# A nanobody against a Vibrio negative regulator of transcription

Our target is a negative regulator of transcription from Vibrio: MTQEITNVDANVRRDWTKREIMNALEDVGTSVRAISIANGKAPGTYYMVWNNTYRKAQEAIANALELSPEEIWPSRYQPKKGRCDVPNS

Our starting binder is this 122-residue nanobody: QVQLVESGGGSVQAGGSLRLSCAASGSSISLYLVGWYRQAPGKQRELVAAITRRGGTNYADFVKGRFTISRDNAKNTVYLQMNSLKPEDTAVYYCKAVRIVVTGGLRRYKYWGQGTQVTVSS

Computed backbone of the complex, before any changes:
């Protein structure tokens, strides 16, 4: 039975929005399209990152910004929620 | 917060070389991802080359190995070595510095230099 009572910090980090990611990439002179091509894929292949966990695309995008992918998509790098209590799950 | 001054532009014959410098003041260039952009008359500004804080580089397709971006953090300067210049490289060249900060929320800081003219004659 799930029985963990954890006092969850309300200041939870969130995933960056698509617009935030695209704007940051543009500021450093690249794009998801360019990154996809640079990694040997068709121009639109890495666009799947918007709607799906796609580890290679996430890593390539984060590398272009010199961040870790966990900083951009924290929700995609959390351990699978198991038997810990979470108010909204 | 950072000021950027480009230099090293000028006129050169096709096949020649120029070295552009982007000198930073007011802050350390080591904090920034830096890019060179160019704008020819009647054209949109376009990326030429970019260099990350850790030294990773990215080049536009038209560069085709002719240009090299580098950084010298001790001199607070980023360079663009341009070799085998062609008349179509004629443009105003700008450097841009970008800093992305994730502590306390996402903030993006970007600064442009004033540009330096490069003219390549046939």
């Amino acid at each position: 039975m799930t029985q963990e009572i954890t006092n969850v910090d309300a200041n939870v980090r969130r995933d960056w929005t698509k617009r935030e990611i695209m704007n940051a990439l543009e500021d450093v002179g690249t794009s998801v399209r360019a990154i996809s091509i640079a990694n040997g894929k068709a121009p639109g292949t890495y666009y799947m990152v918007w709607n799906n966990t796609y580890r290679k695309a996430q890593e390539a995008i984060a590398n272009a910004l010199e961040l870790s992918p966990e900083e951009i998509w924290p929700s995609r790098y959390q351990p699978k929620k198991g038997r810990c209590d979470v108010p909204n799950s | 917060q950072v000021q950027l001054v480009e230099s090293g532009g000028g006129s050169v014959q096709a096949g020649g070389s120029l070295r552009l410098s982007c000198a930073a003041s007011g802050s350390s260039i080591s904090l920034y991802l830096v890019g060179w952009y160019r704008q020819a008359p009647g054209k949109q500004r376009e990326l030429v080359a970019a260099i990350t804080r850790r030294g990773g580089t990215n080049y536009a397709d038209f560069v085709k190995g002719r240009f090299t971006i580098s950084r010298d953090n001790a001199k607070n300067t980023v360079y663009l070595q341009m070799n085998s210049l062609k008349p179509e490289d004629t443009a105003v060249y700008y450097c841009k510095a970008v800093r992305i900060v994730v502590t306390g929320g996402l903030r993006r800081y970007k600064y442009w230099g004033q540009g330096t003219q490069v003219t390549v004659s046939s």

The structures and binding effects we will see are all model predictions, and experiments might tell a different story. Numbering runs sequentially along each chain, not by an antibody scheme.

Let's look at the site. The target presents E20, A24, D27 and V28 on a helix, and W16, E66 and L67 in loops. From the binder's CDR1, L33 rests on target V28. In CDR2, T52, R53 and R54 gather around target E66. CDR3 offers K96, R108 and K110 to target D27, along with the nonpolar side chains of V98, I100, V102 and L106 to the surface nearby. Each variant is built on the running best, which to begin with is this design.

## CDR3 around target W16

We begin with L106→I/R108→A, and the thing to know is that it weakens the predicted interaction. Beforehand, binder L106 lies against target W16 and E20, while R108 touches target A24 and forms a salt bridge with D27. Afterward, the binder cannot be placed reliably. The lost charge is a plausible cause, but this pair cannot separate the two mutations.

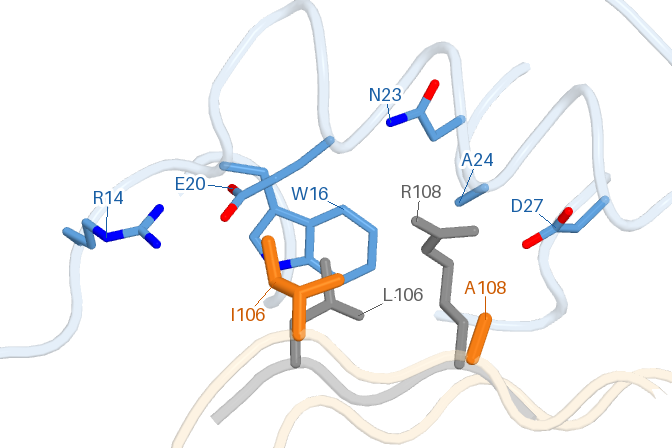
L106→I/R108→A laid onto the earlier pose, with old side chains in gray, new ones in orange, and target residues including W16, E20 and D27 in blue. Each close-up shows one of several predicted models, with close polar atoms joined by dashes; only those that persist from model to model count as bonds in the text.

One would expect the V102→T variant, compared with the running best, to bind more tightly. Valine touches target L67. Threonine keeps that contact, reaches target W16 and hydrogen-bonds to E71. It is about the size of valine, so it probably adds a polar partner without giving up the fit. We carry T102 forward.

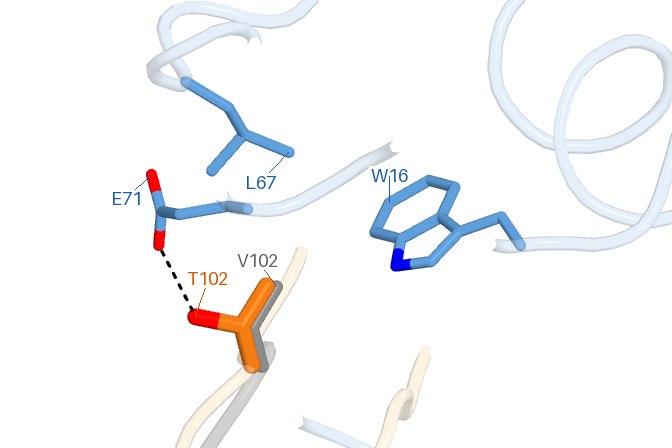
V102→T beside target W16, L67 and E71.

The G105→S mutant is predicted to bind less avidly than the running best. This CDR3 glycine only grazes target V12, and serine finds no lasting partner. The pose shifts, with binder I100 gaining contact with target W16. Perhaps the loop needs the backbone freedom that glycine allows.

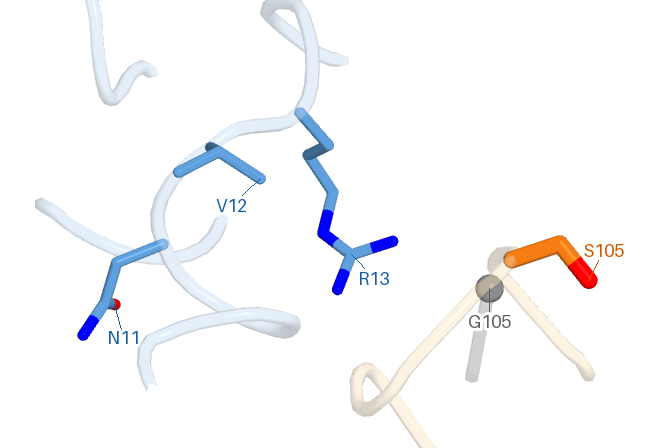
G105→S near target N11, V12 and R13.

## Facing target V28

After L33→K in CDR1, the modelled binder holds on more loosely than the running best does. Lysine still lies against target V28 and even adds hydrogen bonds to the backbone of V28 and A64, in a shifted pose. Those bonds may not repay the cost of drawing a charge out of water into a nonpolar spot.

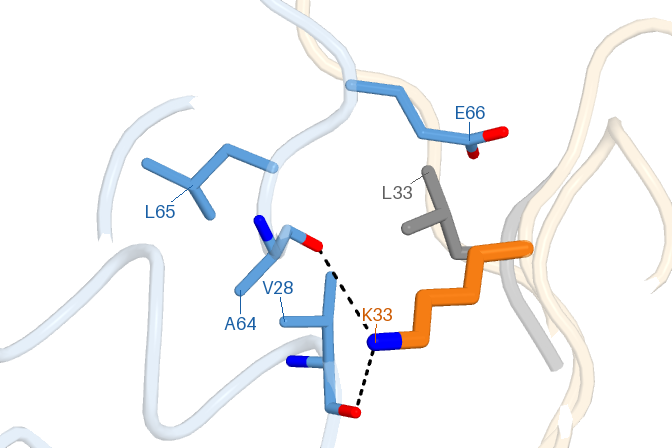
L33→K among target V28, A64, L65 and E66.

Should the binder carry V98→E in CDR3, its predicted affinity will fall sharply. Valine sits against target D27 and V28, whereas glutamate leaves no dependable pose. An acid here would face both another acid and a hydrophobic side chain, and it likely suits neither.

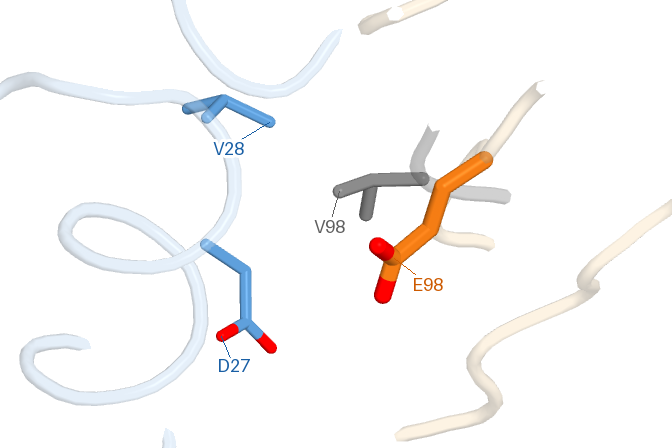
V98→E beside target D27 and V28.

## CDR2, CDR3 and the target's acidic side chains

The thing to know about R54→I/N58→E, both in CDR2, is that it greatly weakens the computed interaction. Binder R54 leans on target E66 and hydrogen-bonds to it through its own backbone, while N58 brushes target G29. The variant has no trustworthy placement. Removing a positive charge and adding a negative one probably works against this acidic surface.

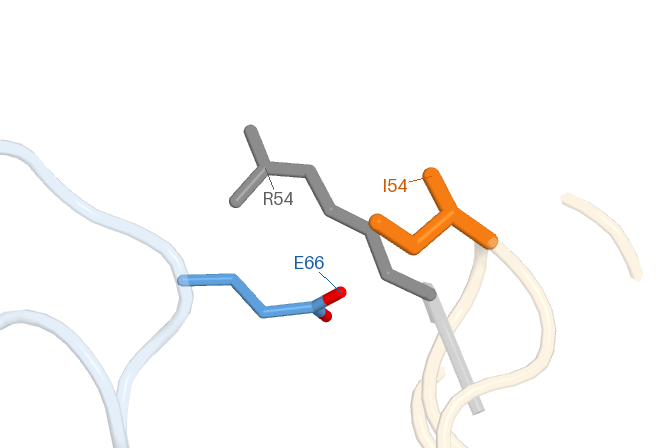
R54→I, from the R54→I/N58→E pair, beside target E66.

With G104→R in CDR3, one would expect weaker binding than with the running best. Glycine skims target V12, and arginine merely skims target N11, forming no salt bridge. Such faint contacts do not explain the loss.

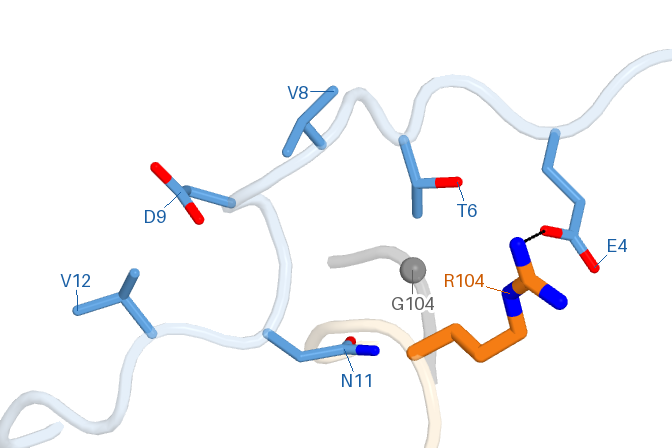
G104→R near target D9, N11 and V12.

The R54→E/R108→S mutant should, by prediction, bind far less avidly than the running best. One arginine lies on target E66; the other lies along target N23 and A24 and pairs with D27. With both replaced, no clear binding arrangement emerges. Repulsion at the first site and a missing salt bridge at the second could each contribute.

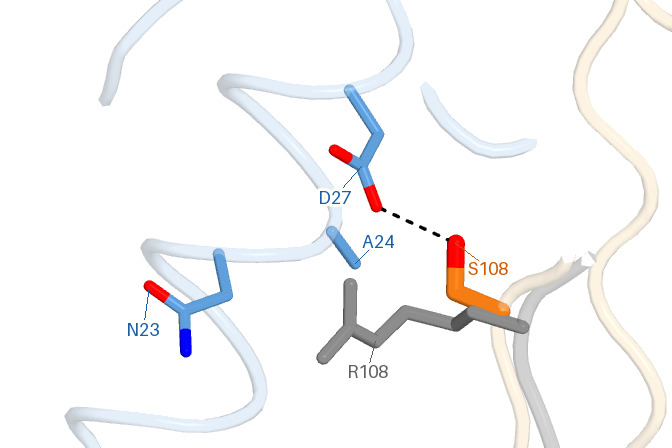
R108→S, from the R54→E/R108→S pair, beside target N23, A24 and D27.

After T102→A, the binder's predicted hold is far looser than that of the running best. Alanine touches target L67 and E71, but the hydrogen bond to E71 and the contact with target W16 disappear, and the pose moves. Taken with the earlier valine, this suggests that both threonine's hydroxyl and its branched shape matter.

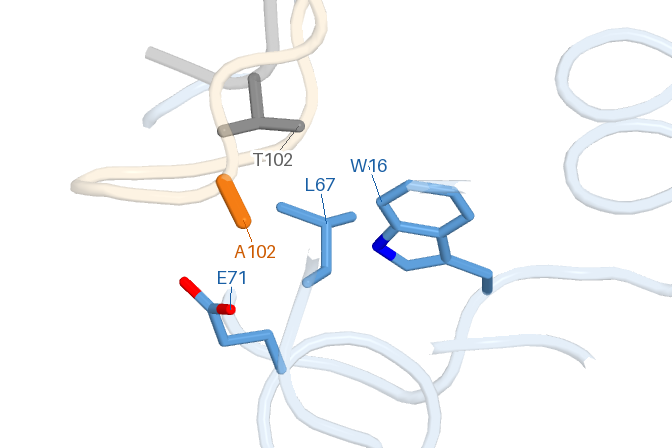
T102→A beside target W16, L67 and E71.

Should the binder carry R108→A alone, its computed affinity will drop steeply. Alanine cannot replace the salt bridge to target D27 or the long side chain lying across N23 and A24, and the pose becomes uncertain. This time the mutation is isolated, so we can assign the loss to R108.

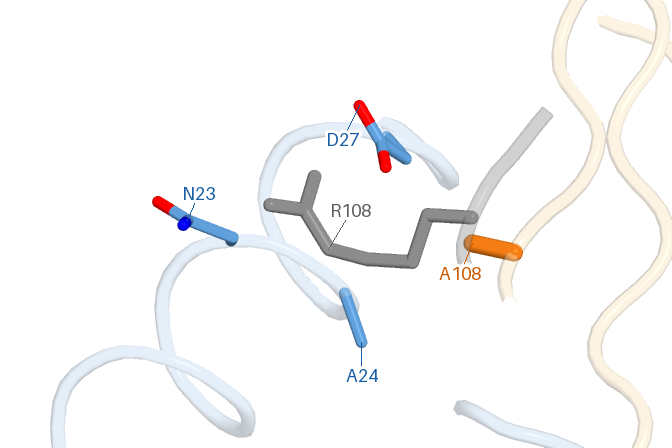
R108→A facing target N23, A24 and D27.

What to know about A50→D/R53→K in CDR2 is that it weakens the modelled interaction severely. In the running best, A50 just reaches target V28, and R53 grips target E66 with hydrogen bonds and a salt bridge. The variant docks differently, pairing D50 with target R19 and K53 with target D27. These new salt bridges apparently do not make up for the original arrangement.

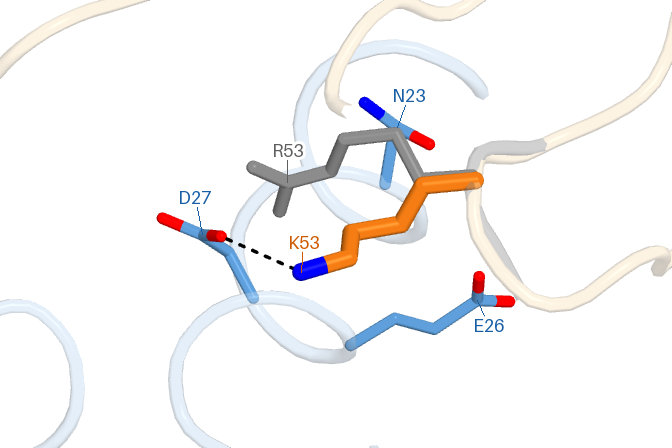
R53→K near target N23, E26 and D27, with the old binder laid onto the new pose.

One would expect the N58→L variant to bind far more weakly than the running best. Asparagine makes only glancing contact with target G29, yet with leucine the binder finds no convincing pose. That contact hardly accounts for so large an effect, though the polar amide may matter here.

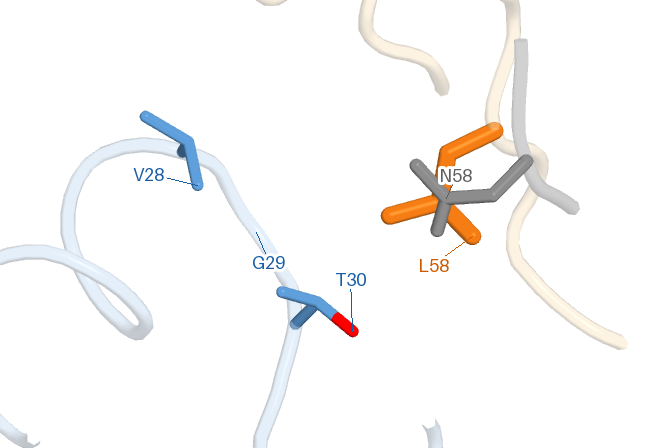
N58→L near target V28, G29 and T30.

## Across the site, from target R14 to E66

The L106→P mutant is expected to bind more avidly than the running best. Proline keeps CDR3 on target W16 and trades target E20 for R14. Elsewhere, binder A50 and T52 settle on target V28, and binder N58 hydrogen-bonds to that valine's backbone. In exchange, R53 loses its packing against target E66, and K96 its packing and hydrogen bond with target D27. Proline may stiffen the loop in a useful shape. We keep P106 alongside T102.

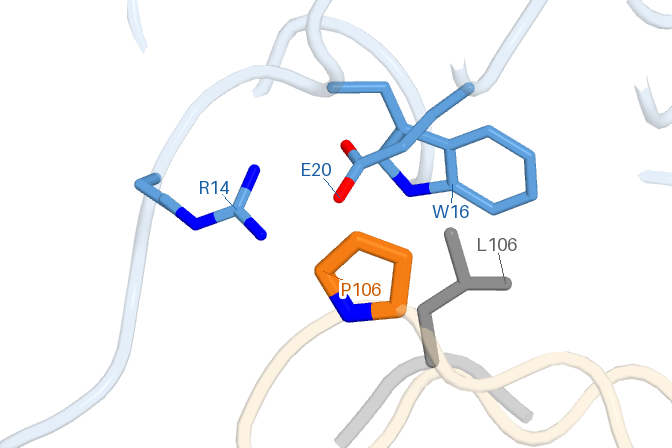
L106→P beside target R14, W16 and E20.

After T52→F/G55→W in CDR2, the modelled binder holds on much more loosely than the running best does. Phenylalanine still touches target V28 and E66 but lacks threonine's hydrogen bond to E66. Tryptophan presses on that glutamate, which glycine only grazes, and bonds to the backbone of target N63. The pose shifts, and binder A50 and N58 lose their hold on target V28. The added bulk may be displacing CDR2.

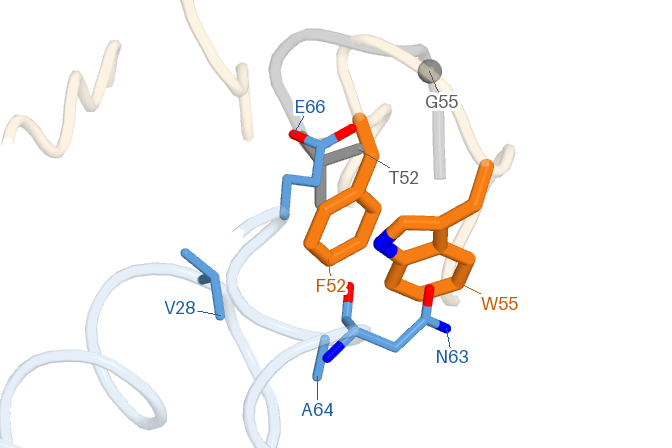
T52→F/G55→W around target V28, N63 and E66.

Should the binder carry L33→I/V101→T, its predicted affinity will rise. In CDR1, isoleucine keeps leucine's contact with target V28 and adds D27, although binder R108 slips off target A24. Position 101 in CDR3 has no steady partner either way. The visible gain is at 33, but neither mutation is tested alone, and both go into the running best.

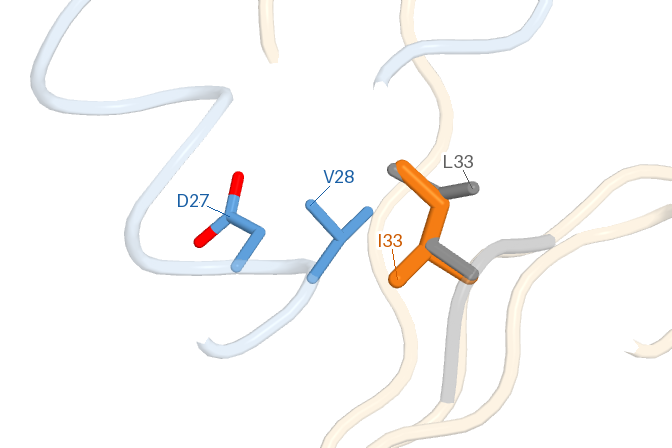
L33→I, from the L33→I/V101→T pair, beside target D27 and V28.

The thing to know about P106→V is that it weakens the predicted interaction. Valine keeps target W16 but loses R14. As the pose shifts, binder I33 trades target D27 for L65 and E66, and binder A50 and T52 leave target V28. Being nonpolar seems insufficient to replace proline's ring.

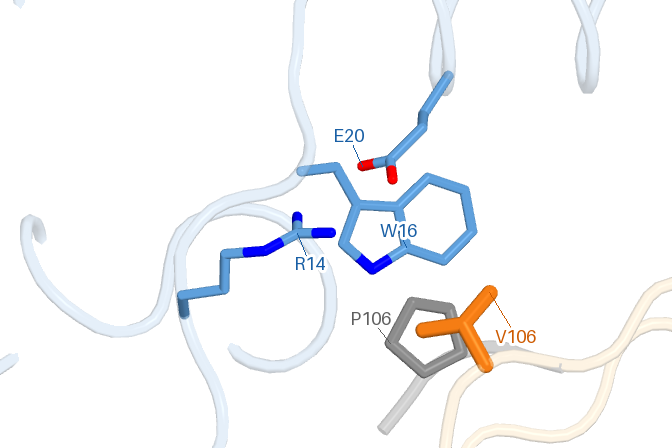
P106→V beside target R14, W16 and E20.

One would expect T52→D/P106→L to bind far more weakly than the running best. Aspartate puts a negative charge next to target E66, where threonine offers a hydrogen bond. Leucine returns to target W16 and E20, giving up R14. The pose moves, and binder R53 loses its bond to the backbone of target E66. Repulsion probably compounds the loss of proline.

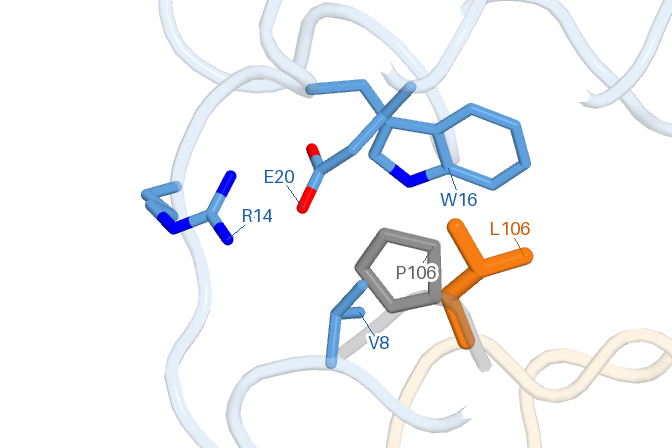
P106→L, from the T52→D/P106→L pair, near target R14, W16 and E20.

The G104→S/P106→L mutant is predicted to bind less avidly than the running best. Serine loses glycine's faint contacts with target D9 and V12, and leucine again swaps target R14 for E20. Binder A50 and T52 come off target V28, just as with valine at 106. That echo points to the missing proline, though serine may contribute.

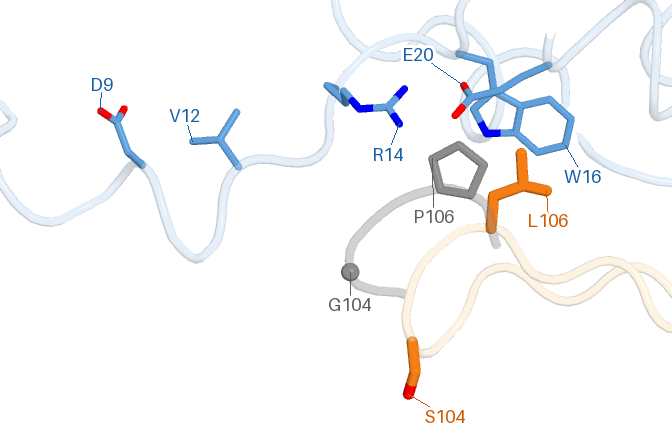
G104→S/P106→L near target D9, V12, R14, W16 and E20.

## The whole interface

The best design overall carries L33→I/V101→T/V102→T/L106→P. It has a confidently modelled interface and is predicted to bind far better than the start.

Here is its sequence: QVQLVESGGGSVQAGGSLRLSCAASGSSISLYIVGWYRQAPGKQRELVAAITRRGGTNYADFVKGRFTISRDNAKNTVYLQMNSLKPEDTAVYYCKAVRITTTGGPRRYKYWGQGTQVTVSS

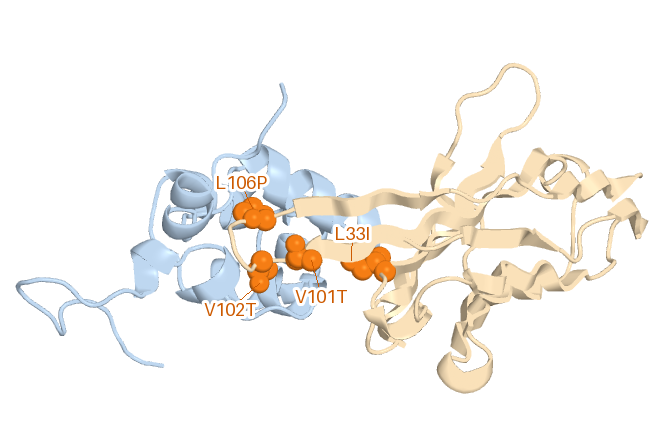
The final complex, with the target in pale blue, the binder in pale orange, and the side chains that differ from the start as orange spheres.

So what does this target want? The predictions favor positive charge placed where it meets an acid. Binder K96 and R108 pair with target D27, and binder R107 with target D9, whereas an extra arginine at 104 does harm. They also favor well-placed hydrogen bonds: binder T102 to target E71, binder N58 to the backbone of target V28, and binder T52 and the backbone of R53 and R54 to target E66.

Between these polar anchors, they favor compact nonpolar side chains, with I33, A50 and V98 over target D27 and V28, I100 on target W16, and proline at 106 against target R14 and W16. Glycine remains the preferred residue at 104 and 105. And they argue against acids facing target D27 or E66, lysine at 33, a pair of bulky aromatics in CDR2, and trimming back T102 or R108.